Q: A loop tyrosine marks the site on this target, an ABM domain-containing protein. How does the starting nanobody meet it?

Target: MVARLWHGVTLTAVADAYLAFLRERAVADYRATPGNLAVHILRRDEGRLSHFITLTHWQSRQAIEAFAGADITRAKYYPEDAGFLLEYEPTVQHYEIEAYPIADP

Starting binder: QLQLQESGPGLVKPSETLSLTCTVSGGSISSGGNLWGWIRQPPGKGLEWIGHINDFGNTLYEPSLENRVTISVDTSKNQFSLKLSSVTAADTAVYYCARIRLLSKDDHRGQGTLVTVSS

A model of the two together, with the target as the first chain:
Amino acid sequence: MVARLWHGVTLTAVADAYLAFLRERAVADYRATPGNLAVHILRRDEGRLSHFITLTHWQSRQAIEAFAGADITRAKYYPEDAGFLLEYEPTVQHYEIEAYPIADP
Amino acid sequence: QLQLQESGPGLVKPSETLSLTCTVSGGSISSGGNLWGWIRQPPGKGLEWIGHINDFGNTLYEPSLENRVTISVDTSKNQFSLKLSSVTAADTAVYYCARIRLLSKDDHRGQGTLVTVSS
């Protein structure tokens, strides 16, 4: 299992709108991609800035190619991102997942 | 390897517009993701953040300067600029351009250029 982690920053003034956009577009695209196992969007507000992390779980690096293209280290952006993002990661990191689930799900 | 170099007039008359350019080398504005900004240090004072811009043109400015400041980017020349209108003696400072990283809090500044506002 592979984790994919991306980081971006918006103005807090548009952060609610950005989160709504992510729900309607990015989350849907993640979940529609075969081999996606989970999608988490993390948010932290810091004054006039809001930090977002997308943390997604995947069966394999090959499964991520269907979402992100052949070079999975590149972040996937939508045209709408230009209206929201200040600082953002053009490349993304991938991590092997070692999971320790709760015994009684 | 990333280098930022400020350029522009060192003397500006009161009420006129201060205009500076930052030339970026050893890195690319068009690669995206970074904030490119301006910071100043008035004589005998600490550093004051002016504002920043990204490669999309999205900006954030210091609230007290917002009505006088414009930061612009020219990705084709690998440059970004500052315009500060209606200057007074209070705008005399060393001006620095910078690559600003909020995520790592690892800013990279140029060497700075003194701008004096004087008749």

A: That is target Tyr88, which hydrogen-bonds to binder Gly33 and Asp55 and lies against binder Phe56. Numbering runs sequentially along each chain, not by an antibody scheme. All structures and outcomes here are computed, not measured.

Q: Binder Ser104, in CDR3, has no lasting target contact. Would S104R make the complex more or less stable?

A: About equally stable, by prediction, so the parent stays. The arginine only grazes target Thr91.

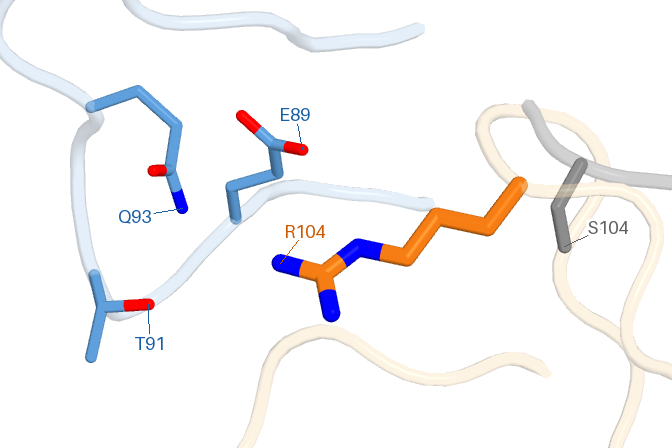
S104R near target Glu89, Thr91 and Gln93, with the old side chain gray, the new orange and the target blue. Only one of the repeated predictions is pictured each time, with dashes for its possible hydrogen bonds; the text counts only contacts that most of the models share.

Q: Leu35 in CDR1 rests against target Leu86 and Glu87. Does L35H hurt or help?

A: It hurts predicted binding badly. No reliable pose emerges; polar histidine may be a poor partner for the target's leucine.

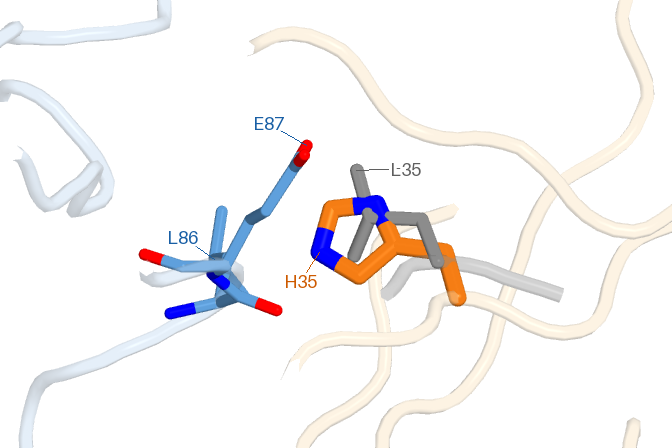
L35H beside target Leu86 and Glu87.

Q: Leu60 in CDR2 touches target Leu11 and Arg48. Is L60A favourable?

A: Unfavourable, as modelled. The pose is uncertain, but alanine is probably too short to cover that surface.

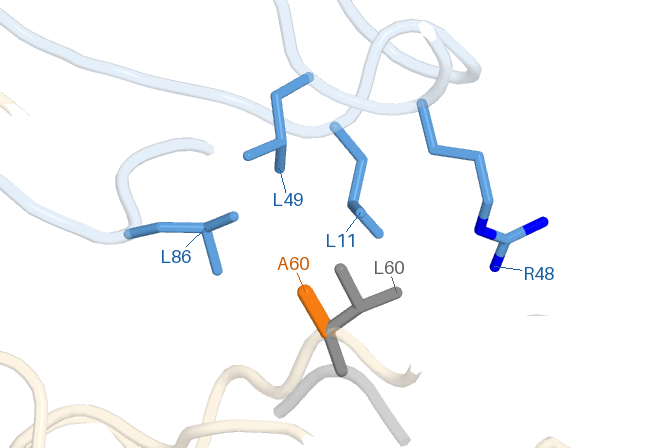
L60A with target Leu11, Arg48, Leu49 and Leu86.

Q: In CDR2, Asp55 hydrogen-bonds to target Tyr88, and Asn58 to the backbone of target Ala82 and Leu85. Do D55H and N58I together strengthen binding?

A: Yes, stronger binding is predicted, and this variant becomes the parent. Binder His55 has no steady partner, while Ile58 nestles against target Leu11, Gly83, Phe84 and Leu86. The backbone bond to target Tyr88 shifts from binder Gly33 to Gly32. Burying nonpolar surface may explain the gain, though neither mutation is tested alone.

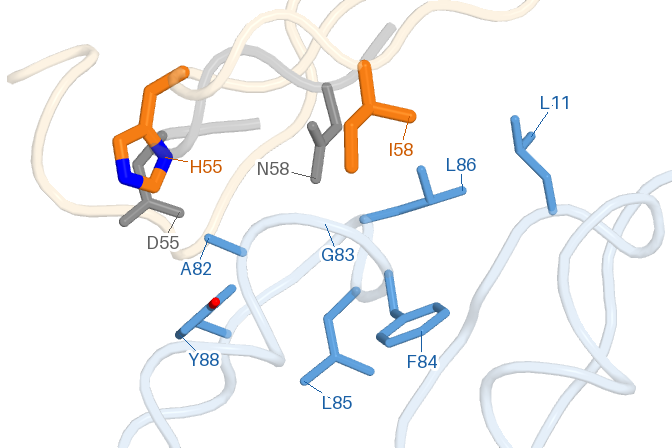
D55H and N58I with target Leu11, Ala82 through Leu86, and Tyr88.

Q: CDR2's Asn54 bonds to the backbone of target Leu85 and Leu86. CDR3's Leu102 touches target Val9 and Leu49, and its backbone bonds to Glu87. Is N54H with L102D harmful or helpful?

A: Very harmful, apparently, with no dependable pose computed. Lost hydrogen bonds or a charge against nonpolar residues could each be responsible.

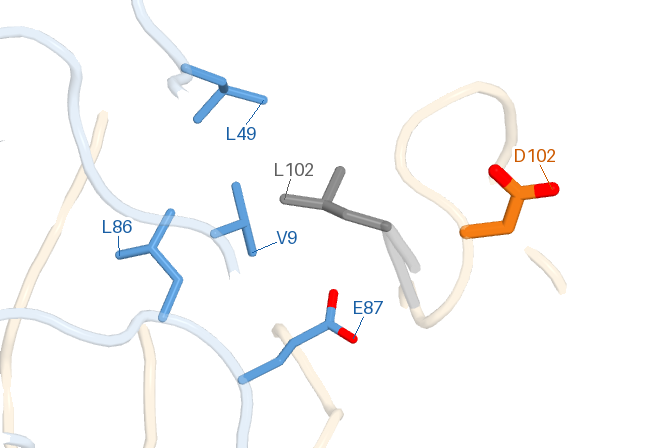
L102D, overlaid on the parent's pose, with target Val9, Leu49, Leu86 and Glu87.

Q: Binder Ser104 still lacks a steady contact. Would S104R make this parent's complex more or less stable?

A: More stable, the prediction says, and it is kept. Arginine now forms a salt bridge with target Glu89. The same mutation was neutral earlier, so the CDR2 changes may have shifted the binder enough for the charges to pair.

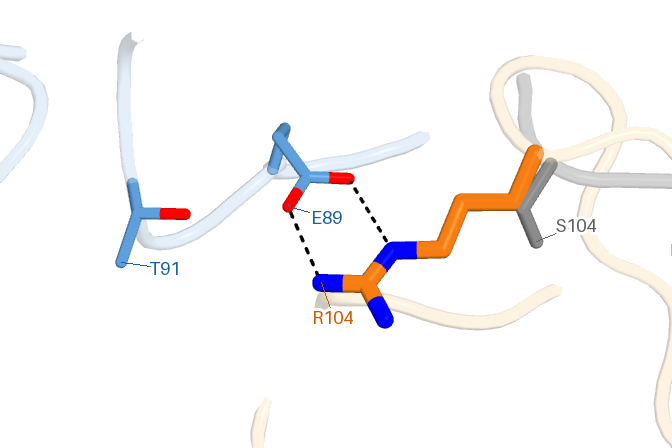
S104R with target Glu89 and Thr91.

Q: Gly32 in CDR1 pairs backbone to backbone with target Tyr88. Does G32D hurt or help?

A: It is predicted to hurt. Aspartate touches and hydrogen-bonds to that tyrosine, but the backbone pairing goes, as does binder Phe56's contact with it. Glycine's flexibility may permit the pairing.

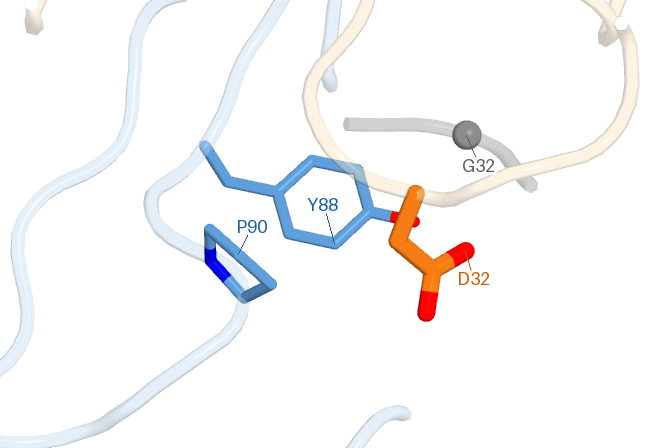
G32D beside target Tyr88 and Pro90.

Q: CDR3's Leu103 lies on target His7, Gly8, Val9 and Glu87, while binder Arg104 pairs with target Glu89. Is L103G with R104H favourable?

A: Strongly unfavourable in the prediction, which settles on no clear pose. Glycine removes the packing side chain and histidine is mostly uncharged, so either could contribute.

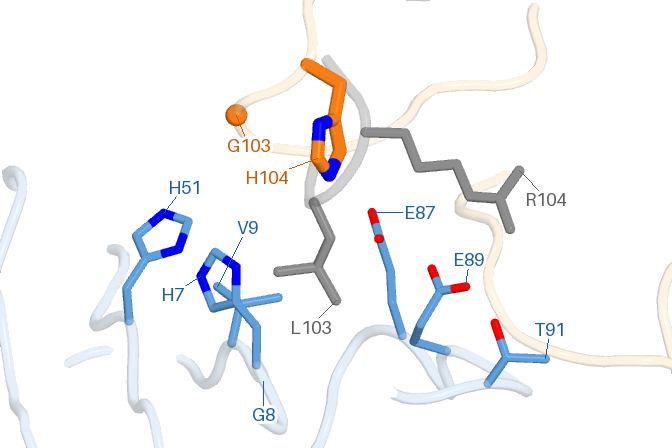
L103G and R104H, overlaid on the parent's pose, with target His7, Gly8, Val9, Glu87 and Glu89.

Q: Binder Leu102 touches target Val9, Leu49 and Glu87, next to binder Arg104's salt bridge. Does L102I with R104F bind more strongly than the parent?

A: No, modelled binding weakens. Isoleucine keeps the backbone bond to target Glu87 but loses the packing, and phenylalanine only brushes target Glu87 and Glu89. Both shape and charge plausibly matter.

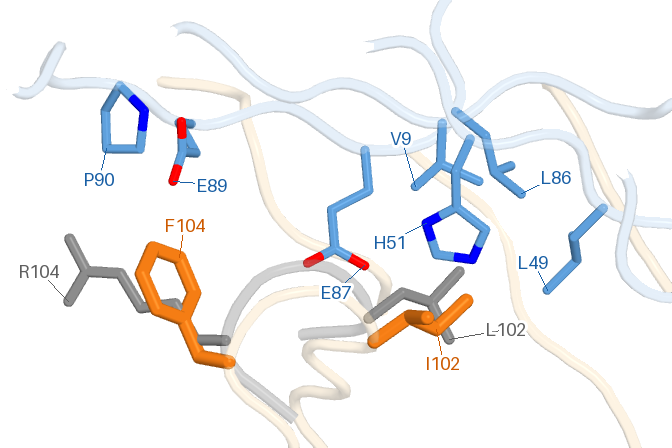
L102I and R104F with target Val9, Leu49, Glu87 and Glu89.

Q: Binder Leu35 still rests on target Leu86 and Glu87. Is L35Y harmful or helpful?

A: Very harmful, by prediction, leaving no trustworthy pose. Since histidine also fares badly, the space seems to suit an aliphatic side chain better than a ring.

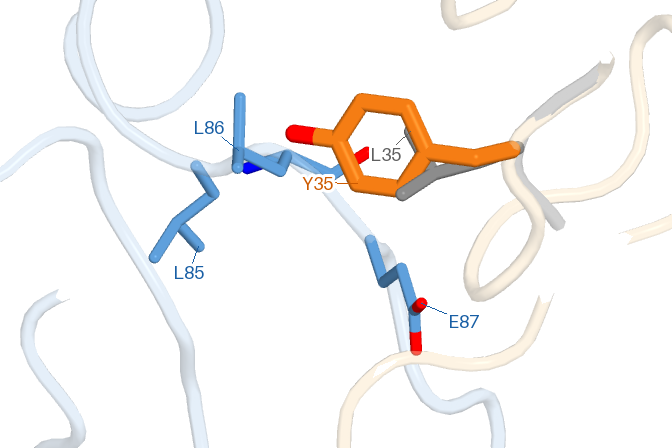
L35Y, overlaid on the parent's pose, with target Leu85, Leu86 and Glu87.

Q: Binder Leu103 covers target His7 through Val9 and Glu87. Would L103T leave the complex more or less stable?

A: Less stable, as computed. Threonine adds hydrogen bonds to target Glu87 and Glu89 but lets go of Gly8 and Val9. Polar bonds apparently cannot replace nonpolar cover of that strand.

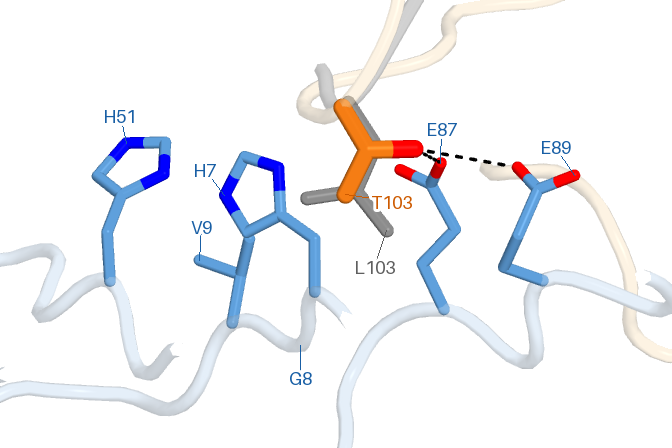
L103T with target His7, Gly8, Val9, Glu87 and Glu89.

Q: CDR1's Asn34 grazes target Leu86, and CDR2's Phe56 leans on target Ala82 and Tyr88. Does N34G with F56E hurt or help?

A: It helps predicted binding, and both mutations carry forward. Glycine skims target Glu87, and glutamate retains the Ala82 contact. Binder His55 now meets target Tyr88, and binder Leu60 reaches target Leu49. The loops may settle better, but the two effects cannot be separated.

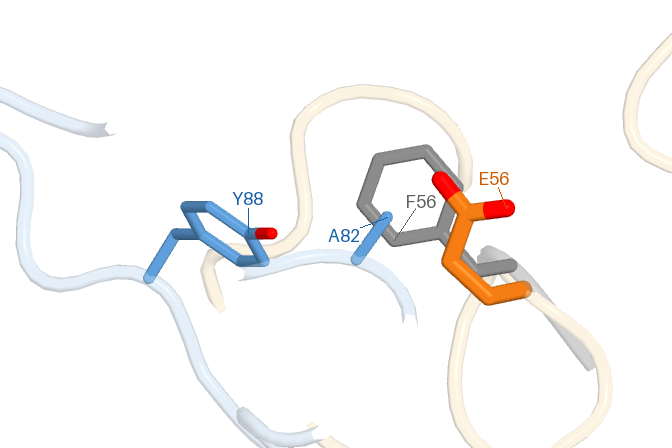
F56E beside target Ala82 and Tyr88.

Q: In this parent, binder Leu103 touches target His7 through Val9, Glu87 and Glu89. Is L103Y favourable?

A: Unfavourable, as modelled. Tyrosine keeps target His7, Glu89 and the backbone bond to Glu87 but, like threonine, loses Gly8 and Val9. Leucine's fit probably matters more than bulk.

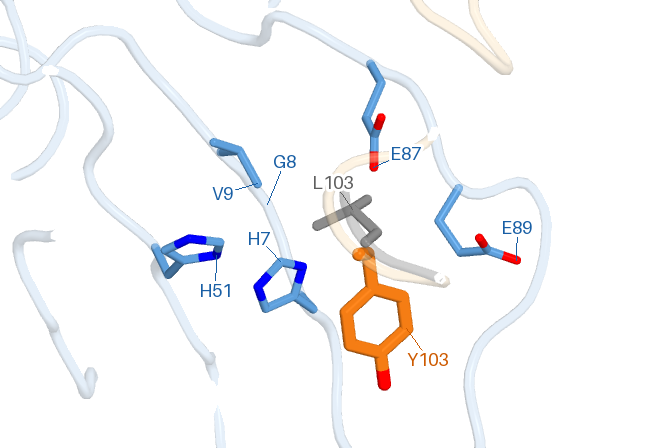
L103Y with target His7, Gly8, Val9, Glu87 and Glu89.

Q: Binder Gly34 and CDR3's Ile100 each just skim target Glu87. Does G34Q with I100S strengthen binding?

A: No, predicted binding weakens sharply. Both new residues remain marginal to the interface and other contacts change little, so the contacts do not explain a loss this large.

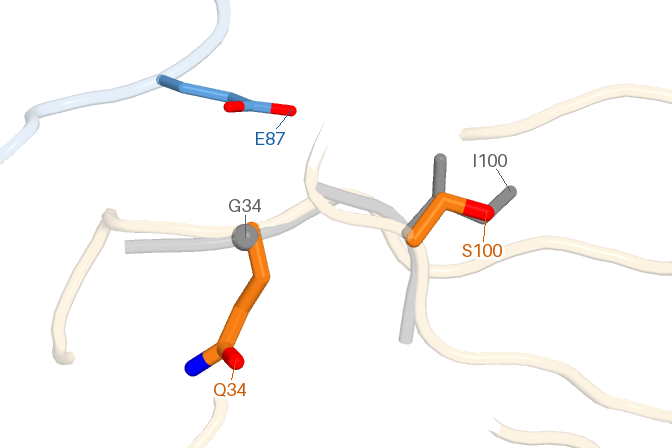
G34Q and I100S with target Glu87.

Q: Binder Ile100 hardly reaches target Glu87. Is I100F harmful or helpful?

A: Neither, going by the prediction, so the parent stays. Phenylalanine scarcely meets the target either, which may be why its bulk adds nothing.

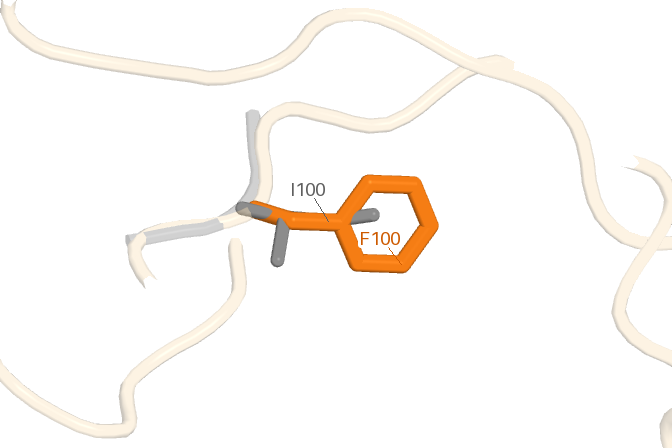
I100F, with no target residue near enough to draw.

Q: Binder His55 lies against target Tyr88, and binder Ile58 against target Leu11 and Leu86. Would H55L with I58M make the complex more or less stable?

A: Less stable, by prediction. Leucine finds no steady contact, while methionine touches target Gly83, Phe84 and Leu86 but misses Leu11. Either loss could account for it.

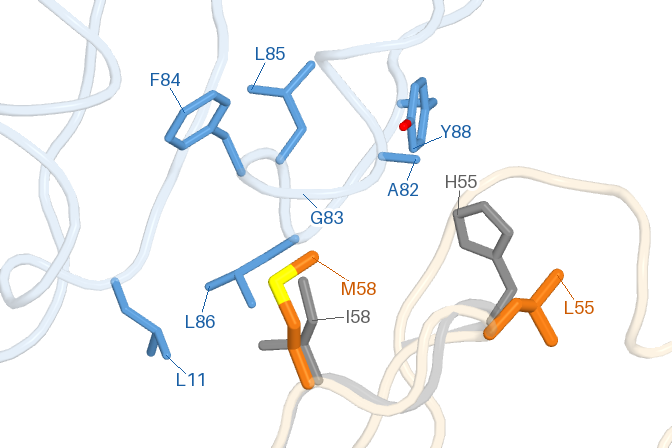
H55L and I58M with target Leu11, Ala82 through Leu86, and Tyr88.

Q: Which design comes out best?

A: The one carrying N34G, D55H, F56E, N58I and S104R. It is predicted to bind far better than the start, with a confidently modelled interface.

Final binder: QLQLQESGPGLVKPSETLSLTCTVSGGSISSGGGLWGWIRQPPGKGLEWIGHINHEGITLYEPSLENRVTISVDTSKNQFSLKLSSVTAADTAVYYCARIRLLRKDDHRGQGTLVTVSS

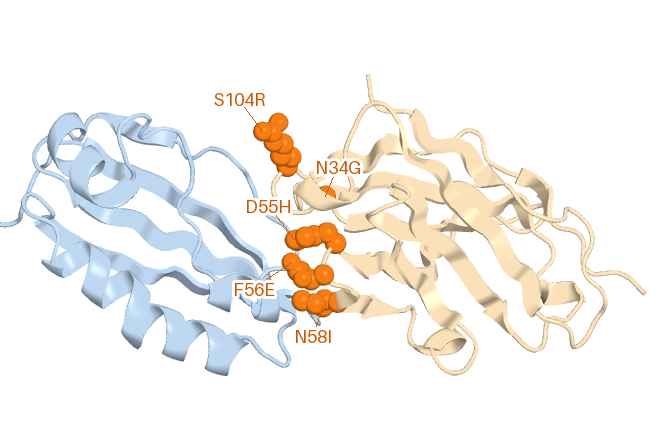
The final complex, with the target pale blue, the binder pale orange and side chains that differ from the start as orange spheres.

Q: What does this target want from a binder?

A: The predictions favour aliphatic side chains on its nonpolar patches: binder Leu35 and Ile58 on target Leu86, binder Ile58 and Leu60 on target Leu11, and binder Leu102 and Leu103 around target Val9.

They also favour polar partners along the target's loop. Binder Asn54 bonds to the backbone of target Leu85 and Leu86, the CDR3 backbone to target Glu87, and binder Gly32 to target Tyr88, against which binder His55 rests. Arginine at binder position 104 helps when it can reach target Glu89.

They disfavour rings at binder position 35, alanine at 60, aspartate at 32, and threonine or tyrosine at 103. Preferences at 34, 54, 55, 56, 58 and 102 are less certain, because those positions change only in paired mutations.